A binder for this site on a thioesterase had to solve a mixed chemical problem. The surface combined a β-strand, with its polar backbone, and a collection of aromatic and charged side chains on nearby helices and loops. Covering such a surface means shielding nonpolar groups from water while finding partners for any polar groups buried with them.

Target sequence: MIDEARLQSELKRLSGWARFRAFTVLSMPSAAFVGLRFVRADEEVCVTSIPGGWRSQNPFKTMYWAAQGMAAELATGVVPFAISRTTKRGIRMFVVGTEAAFVKRAKGKIVFTCEDIAAARAAIEETLTTGEKIDLDLRAVGRDSDGDIVSEWVFKWNFRARENQ

Starting 77-residue minibinder: GKTYELDRNVFIRVEDRLDANGNVVPAVVLTMRAPRPDEPFSFSFLSPELFFKVDEAIEAFLDGELTPEELEEILSQ

The two are predicted to dock like this:
Amino acid sequence: MIDEARLQSELKRLSGWARFRAFTVLSMPSAAFVGLRFVRADEEVCVTSIPGGWRSQNPFKTMYWAAQGMAAELATGVVPFAISRTTKRGIRMFVVGTEAAFVKRAKGKIVFTCEDIAAARAAIEETLTTGEKIDLDLRAVGRDSDGDIVSEWVFKWNFRARENQ
Amino acid sequence: GKTYELDRNVFIRVEDRLDANGNVVPAVVLTMRAPRPDEPFSFSFLSPELFFKVDEAIEAFLDGELTPEELEEILSQ
């Protein structure tokens, strides 16, 4: 079962700038290099960002499409990850596919929002109850400082509760 | 739009999407699928050359510099 108190504590810890930076430097150095941040999450929404600039640019001086993908994936994945770390069983989780639509050149700071967090939580509760694999599409939308959509993402997640031990 | 296979489990197409104001705008759609567990790995490691080609094509198309046919020609190389 999801331990809500531990989950909220973990999400608060992960949203701390210095703690997330240390985590990414040690565990996801490419994400640290491009300045990926976990901004916040609640029961409905998760927000991540990349500041743009030289570290994430492509040869055309806009944000490299793969850098956008890092932030979009994190927006869909950080809450499931935090649940995995705060349940006794843990959750086996990985992306089995993705789709990305590029609508506008990404310049400057891009903010990615996933609004499917309630569905992700429900899927995790289901695999914790049944032990079965659950496939779920989670969406993230990237917006620039003008409020314009620059990219739209779908990540096809696979979740499965680990066996008790 | 027509779907073009760039590499094993990597696809591209053009599709209409809505911007923040509700206007219809064209988008380049990239789809990547990981192999199933019972397939020989791997999730594709796109070559650096392919990464740059994809990025160049996305930028040129969003600028209106490419038709769908020109995009196909670039991506089919």

All structures and effects described here were computed, and none was measured. In the starting model, the binder's third strand paired with the target strand, and its first helix lay across the adjoining surface. Each variant was made from the best design so far, called the parent sequence.

The first variant, p.Val29Ser, altered a third-strand valine that rested against target Glu99 and Ala101. Introducing it was predicted to lower binding, and the parent sequence was kept. The complex could no longer be modelled reliably. Serine is smaller than valine and less inclined to form a strand, so both packing and strand geometry may have suffered.

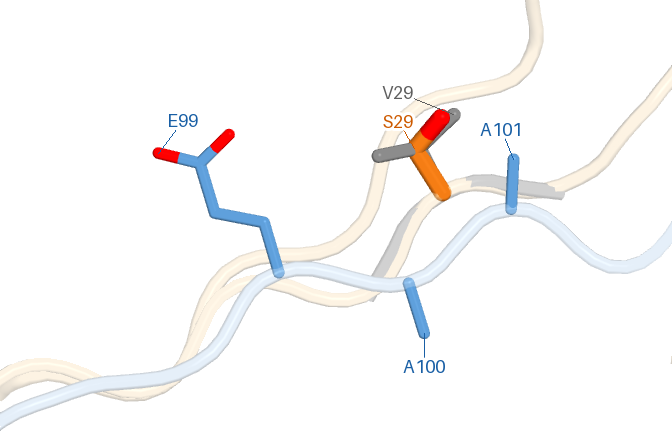
The p.Val29Ser site, with the old side chain in gray, the new one in orange, and target Glu99, Ala100 and Ala101 in blue. Here and below, any dashes link polar atoms that lie close in one sampled model; the discussion ignores those that don't recur across predictions.

In the first helix, p.Glu56Leu replaced a glutamate lying against target Phe60. With this substitution, the binder was expected to bind much as before, and the parent sequence stood. Leucine also met Phe60, and binder Ile58 picked up a contact with target Trp65. Extra hydrophobicity at position 56 apparently offered little.

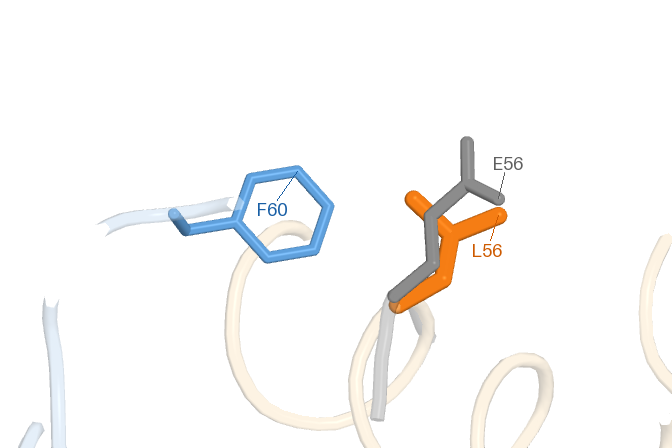
The p.Glu56Leu site beside target Phe60.

The substitution p.Met32Tyr changed a strand residue that touched target Trp65 and Thr98 and was hydrogen-bonded to Thr98, backbone to backbone. Once it was made, the binder was predicted to bind more loosely, so methionine stayed. No dependable binding arrangement emerged. A rigid aromatic ring may have been unable to fit where the flexible methionine had lain.

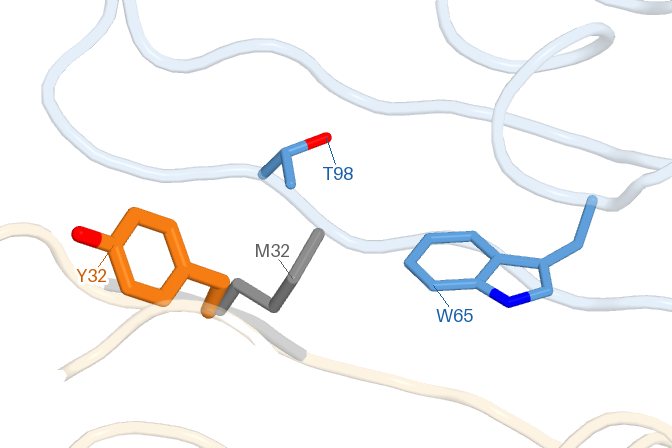
The p.Met32Tyr site with target Trp65 and Thr98.

Next, p.Val54Tyr replaced a helix valine in contact with target Trp65. Introducing it left predicted binding about the same, and it was not carried forward. Tyrosine made no consistent target contact, binder Phe51 lost its packing against Trp65, and binder Asp55 lost its packing against target Asn58 and Tyr64. The contacts did not explain why these losses were tolerated.

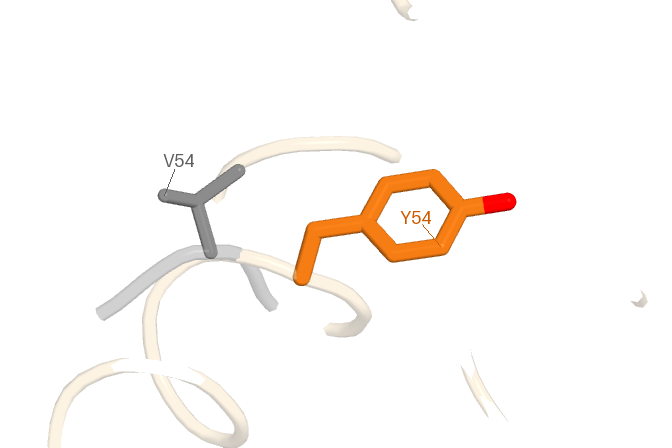
The p.Val54Tyr site, with the old binder overlaid on the new pose and no target residue near enough to draw.

The variant p.Val28Tyr/p.Leu30Asn/p.Asp55Val/p.Glu56Trp spanned strand and helix. Binder Val28 and Leu30 had paired with the backbones of target Phe102 and Ala100, respectively, and Leu30 had also nestled against target Trp65 and Phe102. Binder Asp55 had contacted target Asn58, Tyr64 and Trp65, and binder Glu56 had met target Phe60. With these substitutions, the binder was expected to bind less avidly, and all were dropped. Its placement became uncertain. A polar asparagine between aromatic rings was a plausible cause, although no substitution was isolated.

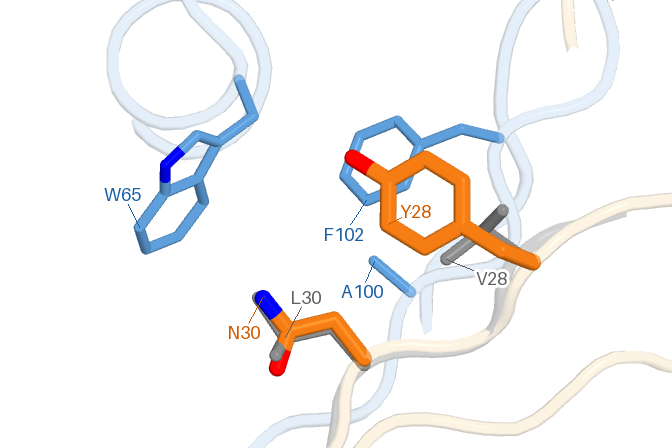
The p.Val28Tyr/p.Leu30Asn sites with target Trp65, Ala100 and Phe102.

In the loop after the third strand, p.Pro40Glu replaced a proline that had no persistent target contact. Once it was made, the binder was predicted to bind more tightly, and this variant became the parent sequence. Binder Glu40 lay against target Phe94. Binder Phe41 now formed a backbone hydrogen bond with target Val95 and touched target Val96, while binder Phe43 reached target Trp65. Removing proline's backbone constraint probably let the loop settle onto the target and extend the strand pairing.

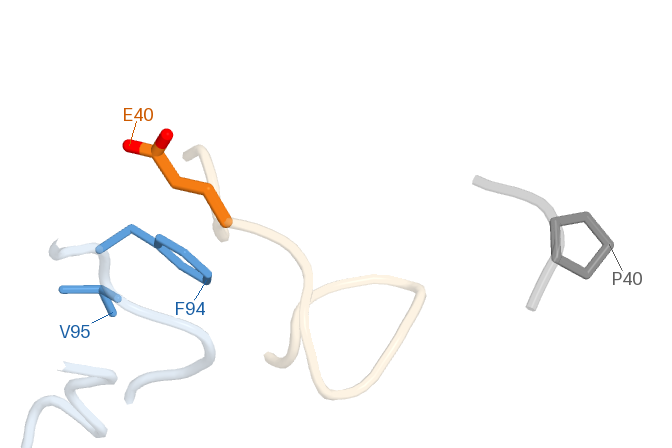
The p.Pro40Glu site with target Phe94 and Val95, the old binder overlaid on the new pose.

The charge reversal p.Glu59Arg affected a helix residue then hydrogen-bonded to target Asn58 and Thr62 and resting on target Phe60. Introducing it raised predicted binding, and it was carried forward. Arginine retained only the Phe60 contact, which binder Glu56 lost. However, binder Phe51 and Asp55 gained hydrogen bonds to target Trp65, and binder Arg17 formed a salt bridge with target Glu99. Arginine suits aromatic faces and may have helped the helix sit better.

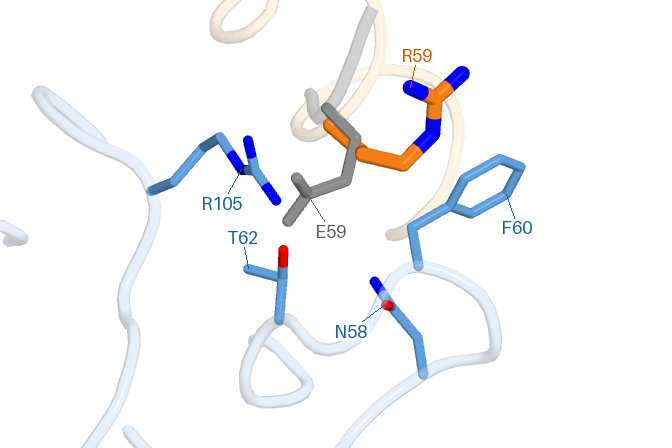
The p.Glu59Arg site among target Asn58, Phe60, Thr62 and Arg105.

In p.Met32Leu/p.Asp38Ile/p.Phe43Leu/p.Glu56Arg, the methionine had touched target Trp65 and Thr98, and the loop aspartate had formed a salt bridge with target Lys133, close to target Asp135. The phenylalanine had contacted target Trp65, Gly69 and Trp153, while the glutamate only grazed target Phe60. With this set, the binder was expected to bind far less avidly, and the parent sequence was kept. Binder Leu32 preserved methionine's contacts, but Ile38 traded the salt bridge for target Phe94, Leu43 reached only target Trp65, and Arg56 had no stable partner. Binder Phe41 also lost target Val96. A loosened loop was a reasonable explanation, though individual effects could not be separated.

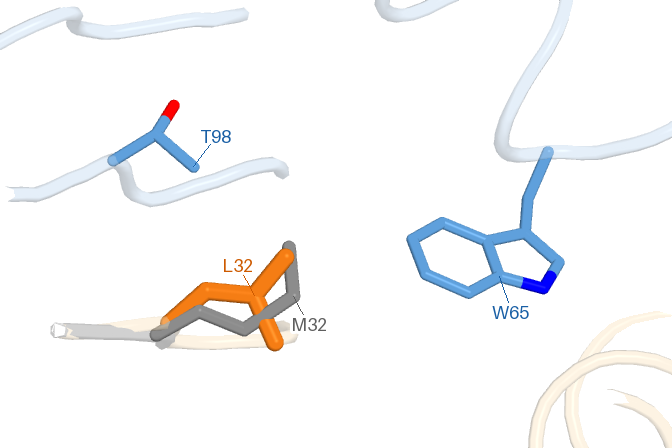
The p.Met32Leu site with target Trp65 and Thr98.

The variant p.Leu30Pro/p.Ala34Gln/p.Phe51Tyr/p.Arg59Tyr changed a leucine and an alanine that paired with the backbones of target Ala100 and Val96, respectively. The phenylalanine had lain against target Tyr64, Trp65 and Ala66, and the arginine against target Phe60. Introducing the set sharply lowered predicted binding, and it was discarded. No trustworthy complex was obtained. Proline lacks the amide hydrogen needed for strand pairing, making it a likely but unproven contributor.

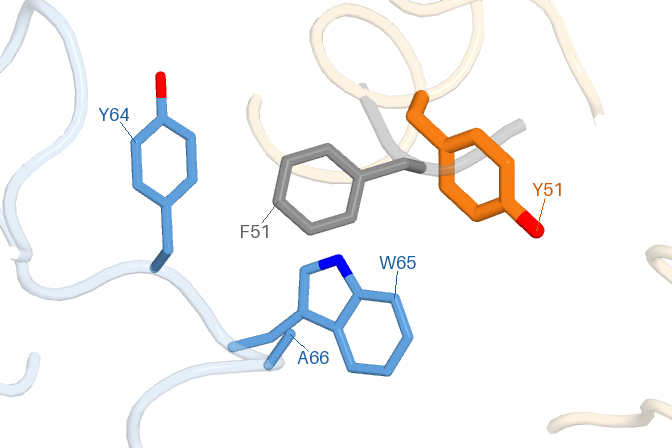
The p.Phe51Tyr site with target Tyr64, Trp65 and Ala66, the variant overlaid on the earlier pose.

The substitution p.Val54Ile added one carbon to the helix valine touching target Trp65. Once it was made, the binder was computed to bind more tightly, and isoleucine entered the parent sequence. It maintained the Trp65 contact, and binder Phe43 additionally reached target Phe155. A modest enlargement probably filled space beside the tryptophan, whereas the much larger tyrosine had lost that contact and brought no gain.

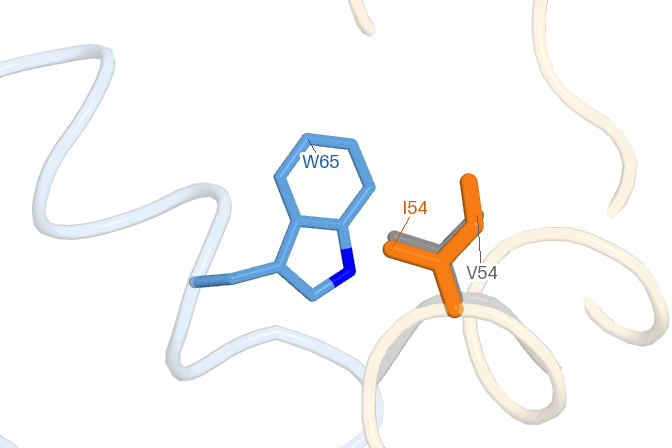
The p.Val54Ile site beside target Trp65.

In p.Leu18Ile/p.Ala34Leu/p.Asp55Glu/p.Leu62Trp, binder Leu18 on the second strand had brushed target Ile149 and Glu152, and binder Ala34 had paired with target Val96. On the helix, the aspartate had touched target Trp65, and the leucine had covered target Phe102 through Arg105. With these substitutions, the binder was expected to bind much less avidly, and none was retained. The model could not place it with confidence. Crowding by the larger side chains was possible, but no single cause could be assigned.

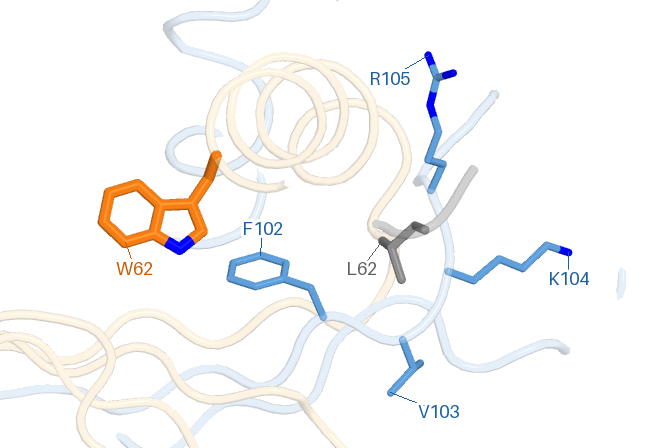
The p.Leu62Trp site with target Phe102 through Arg105, the variant overlaid on the earlier pose.

The variant p.Ala20Ser/p.Glu39Gly/p.Phe51Gln/p.Asp63Ser involved two loops and the helix. The alanine had skimmed target Gly147 and Ile149, and the glutamate target Phe94 through Val96. The phenylalanine had contacted target Trp65 and Ala66, and the aspartate had formed a salt bridge with target Arg105. Once these changes were made, the binder was predicted to bind more tightly, and all were carried forward. Binder Ser20 hydrogen-bonded to the backbones of target Gly147 and Ile149, and binder Gln51 to target Tyr64 while still engaging Trp65. Binder Gly39 remained peripheral, and binder Ser63 touched target Arg105 without a salt bridge. The new hydrogen bonds may have outweighed that loss, but the credit belonged to the set.

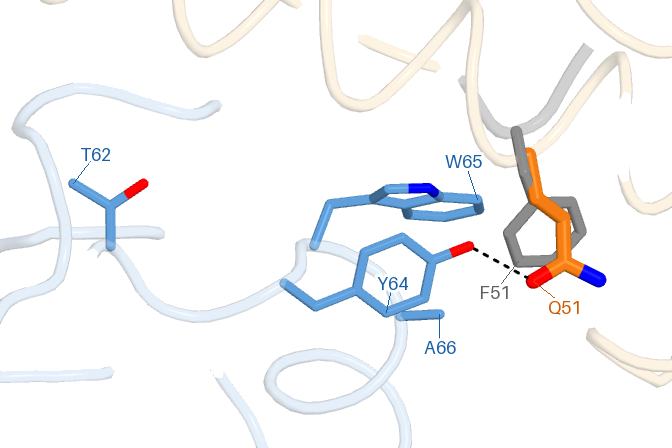
The p.Phe51Gln site with target Thr62, Tyr64, Trp65 and Ala66.

In p.Leu18Met/p.Val29Met/p.Thr31Lys/p.Ile54Val, the leucine had made only glancing contacts, the valine had met target Glu99 and Ala101, the threonine had hydrogen-bonded to Glu99, and the isoleucine had touched target Trp65. Introducing the set was predicted to lower binding, and the parent sequence stood. Binder Met18 lacked a consistent contact, Met29 kept only target Ala101, and Val54 still met target Trp65. Binder Lys31 lay against target Glu99 without forming a salt bridge, while binder Arg13 and Arg17 lost theirs to it, as did binder Asp38 to target Lys133. Disturbing these polar contacts and reversing the earlier gain at position 54 probably both mattered.

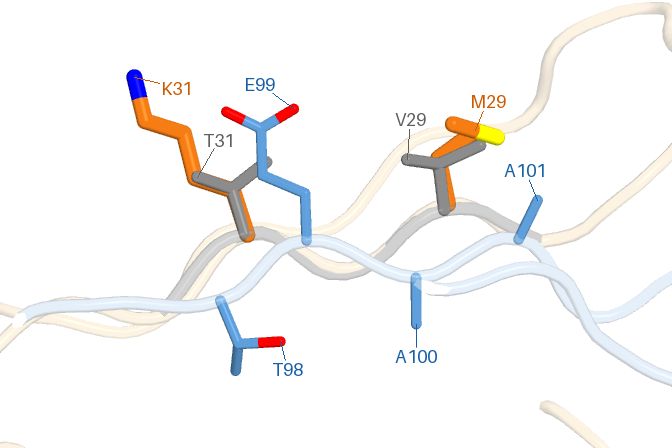
The p.Val29Met/p.Thr31Lys sites opposite target Thr98 through Ala101.

The variant p.Val28Asn/p.Thr31Gln/p.Ile54Thr/p.Arg59His replaced residues that had engaged, in order, the target's Phe102 backbone, Glu99, Trp65 and Phe60. With this combination, the binder was expected to bind far less avidly, and it was set aside. No reliable pose was available for inspection. Losing β-branched residues from the strand and adding polarity beside Trp65 could each have contributed.

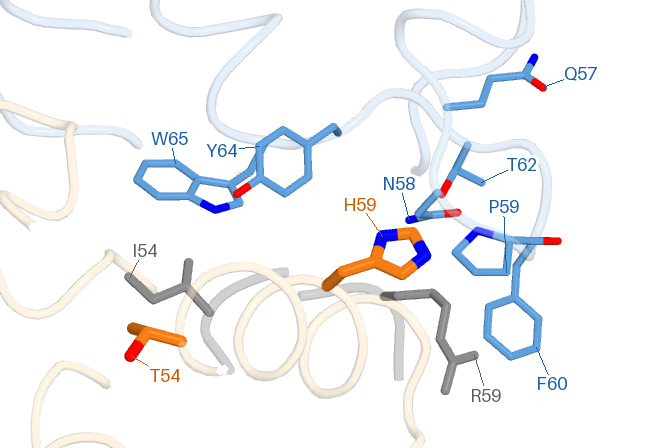
The p.Ile54Thr/p.Arg59His sites near target Asn58, Phe60, Tyr64 and Trp65, the variant overlaid on the earlier pose.

The substitution p.Ile58Ala shortened a helix side chain that spanned target Trp65 and Phe102. Once it was made, the binder was predicted to bind more loosely, so isoleucine stayed. Alanine made no lasting target contact, although binder Asp55 gained packing against target Asn58. A methyl group was probably too short to fill the space between the rings.

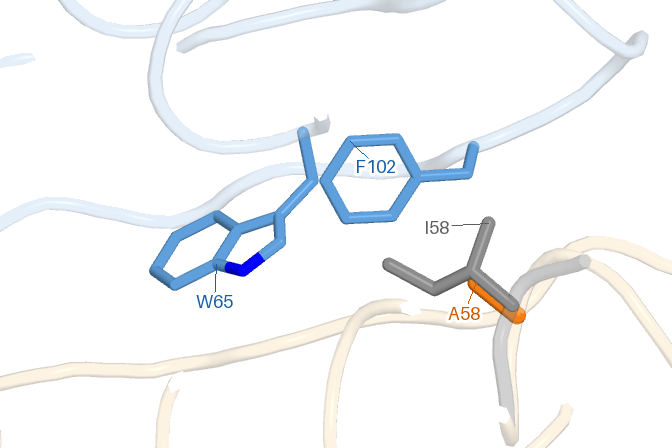
The p.Ile58Ala site with target Trp65 and Phe102.

On the second strand, p.Leu18Phe enlarged the leucine that lightly touched target Ile149 and Glu152. Introducing it was predicted to leave binding essentially intact, and the parent sequence was unchanged. Phenylalanine made the same marginal contacts, suggesting that this position lay too far out for added bulk to help.

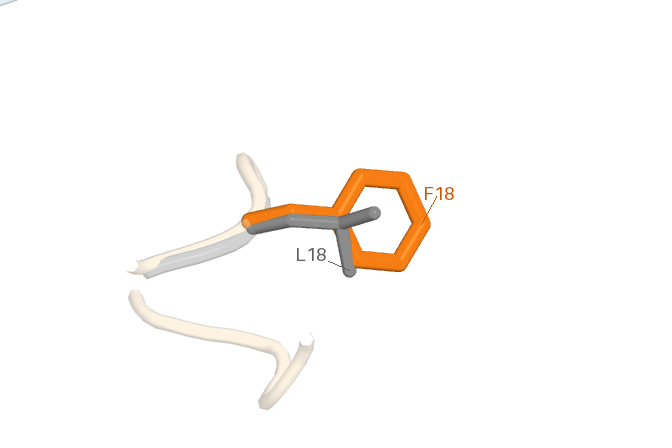
The p.Leu18Phe site, with no target residue near enough to draw.

The substitution p.Val28Arg changed a strand residue whose backbone was hydrogen-bonded to that of target Phe102. With it, the binder was expected to bind far less avidly, and valine was retained. The backbone bond survived, and binder Gln51 and Asp55 gained contacts with target Tyr64 and Asn58, respectively. However, binder Arg17 lost its salt bridge to target Glu99, and binder Ala34 and Phe43 lost packing against target Val96 and Thr98. Valine may have supported the strand's position, although the contacts did not fully explain so large an effect.

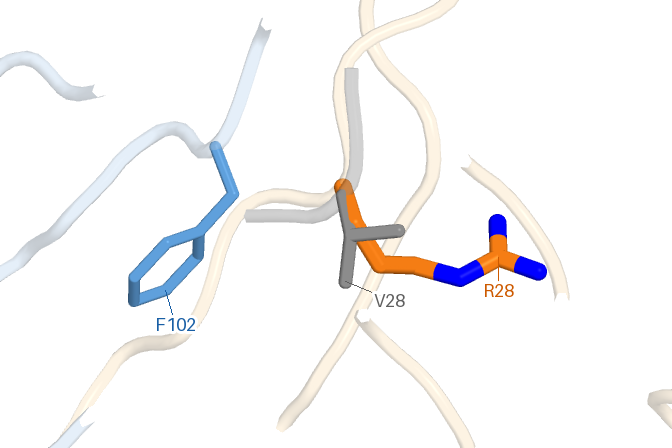
The p.Val28Arg site beside target Phe102.

The variant p.Ile58Ser placed a small polar residue where isoleucine had contacted target Trp65 and Phe102. Once it was made, the binder was computed to bind more loosely, and the parent sequence was kept. Serine scarcely reached Phe102, while binder Asp55 again gained packing against target Asn58. As with alanine, lost nonpolar bulk was the likely cause.

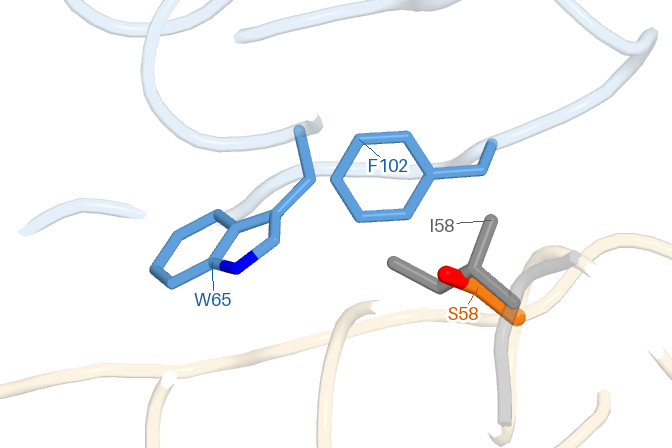
The p.Ile58Ser site with target Trp65 and Phe102.

The best design overall carried p.Ala20Ser/p.Glu39Gly/p.Pro40Glu/p.Phe51Gln/p.Val54Ile/p.Glu59Arg/p.Asp63Ser. Its interface was modelled with confidence, and its predicted binding was far better than that of the starting design.

Final sequence: GKTYELDRNVFIRVEDRLDSNGNVVPAVVLTMRAPRPDGEFSFSFLSPELQFKIDEAIRAFLSGELTPEELEEILSQ

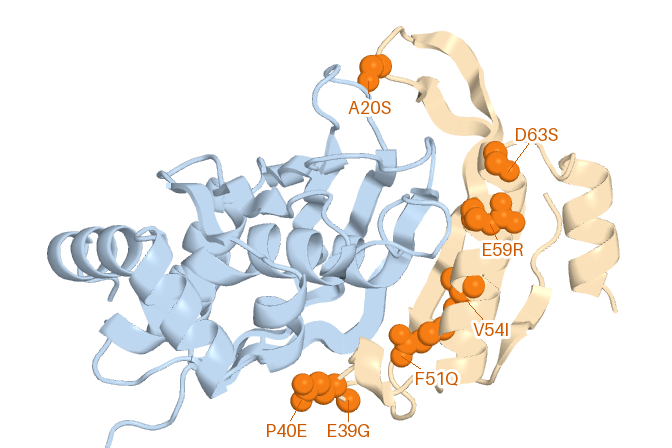
The whole final complex, with the target in pale blue, the binder in pale orange, and side chains differing from the start as orange spheres.

Taken together, the predictions favored a binder that paired with the target backbone from Val95 to Phe102 and enclosed target Trp65. On the binder strand, this meant valines at 28 and 29, leucine at 30 and flexible methionine at 32, with binder Thr31, Arg13 and Arg17 attending to target Glu99. Glutamate in place of proline at 40 was favored, apparently because it let binder Phe41 and Phe43 engage. On the helix, the preferred residues were isoleucines at 54 and 58 against target Trp65 and arginine at 59 against target Phe60, with leucine retained at 62. Hydrogen-bonding side chains at 20 and 51 were supported only as part of a group, while the single substitutions at 18 and 56 made little difference. The predictions argued against arginine at 28, serine at 29, tyrosine at 32 and small residues at 58, and, less directly, against proline or a polar residue at 30.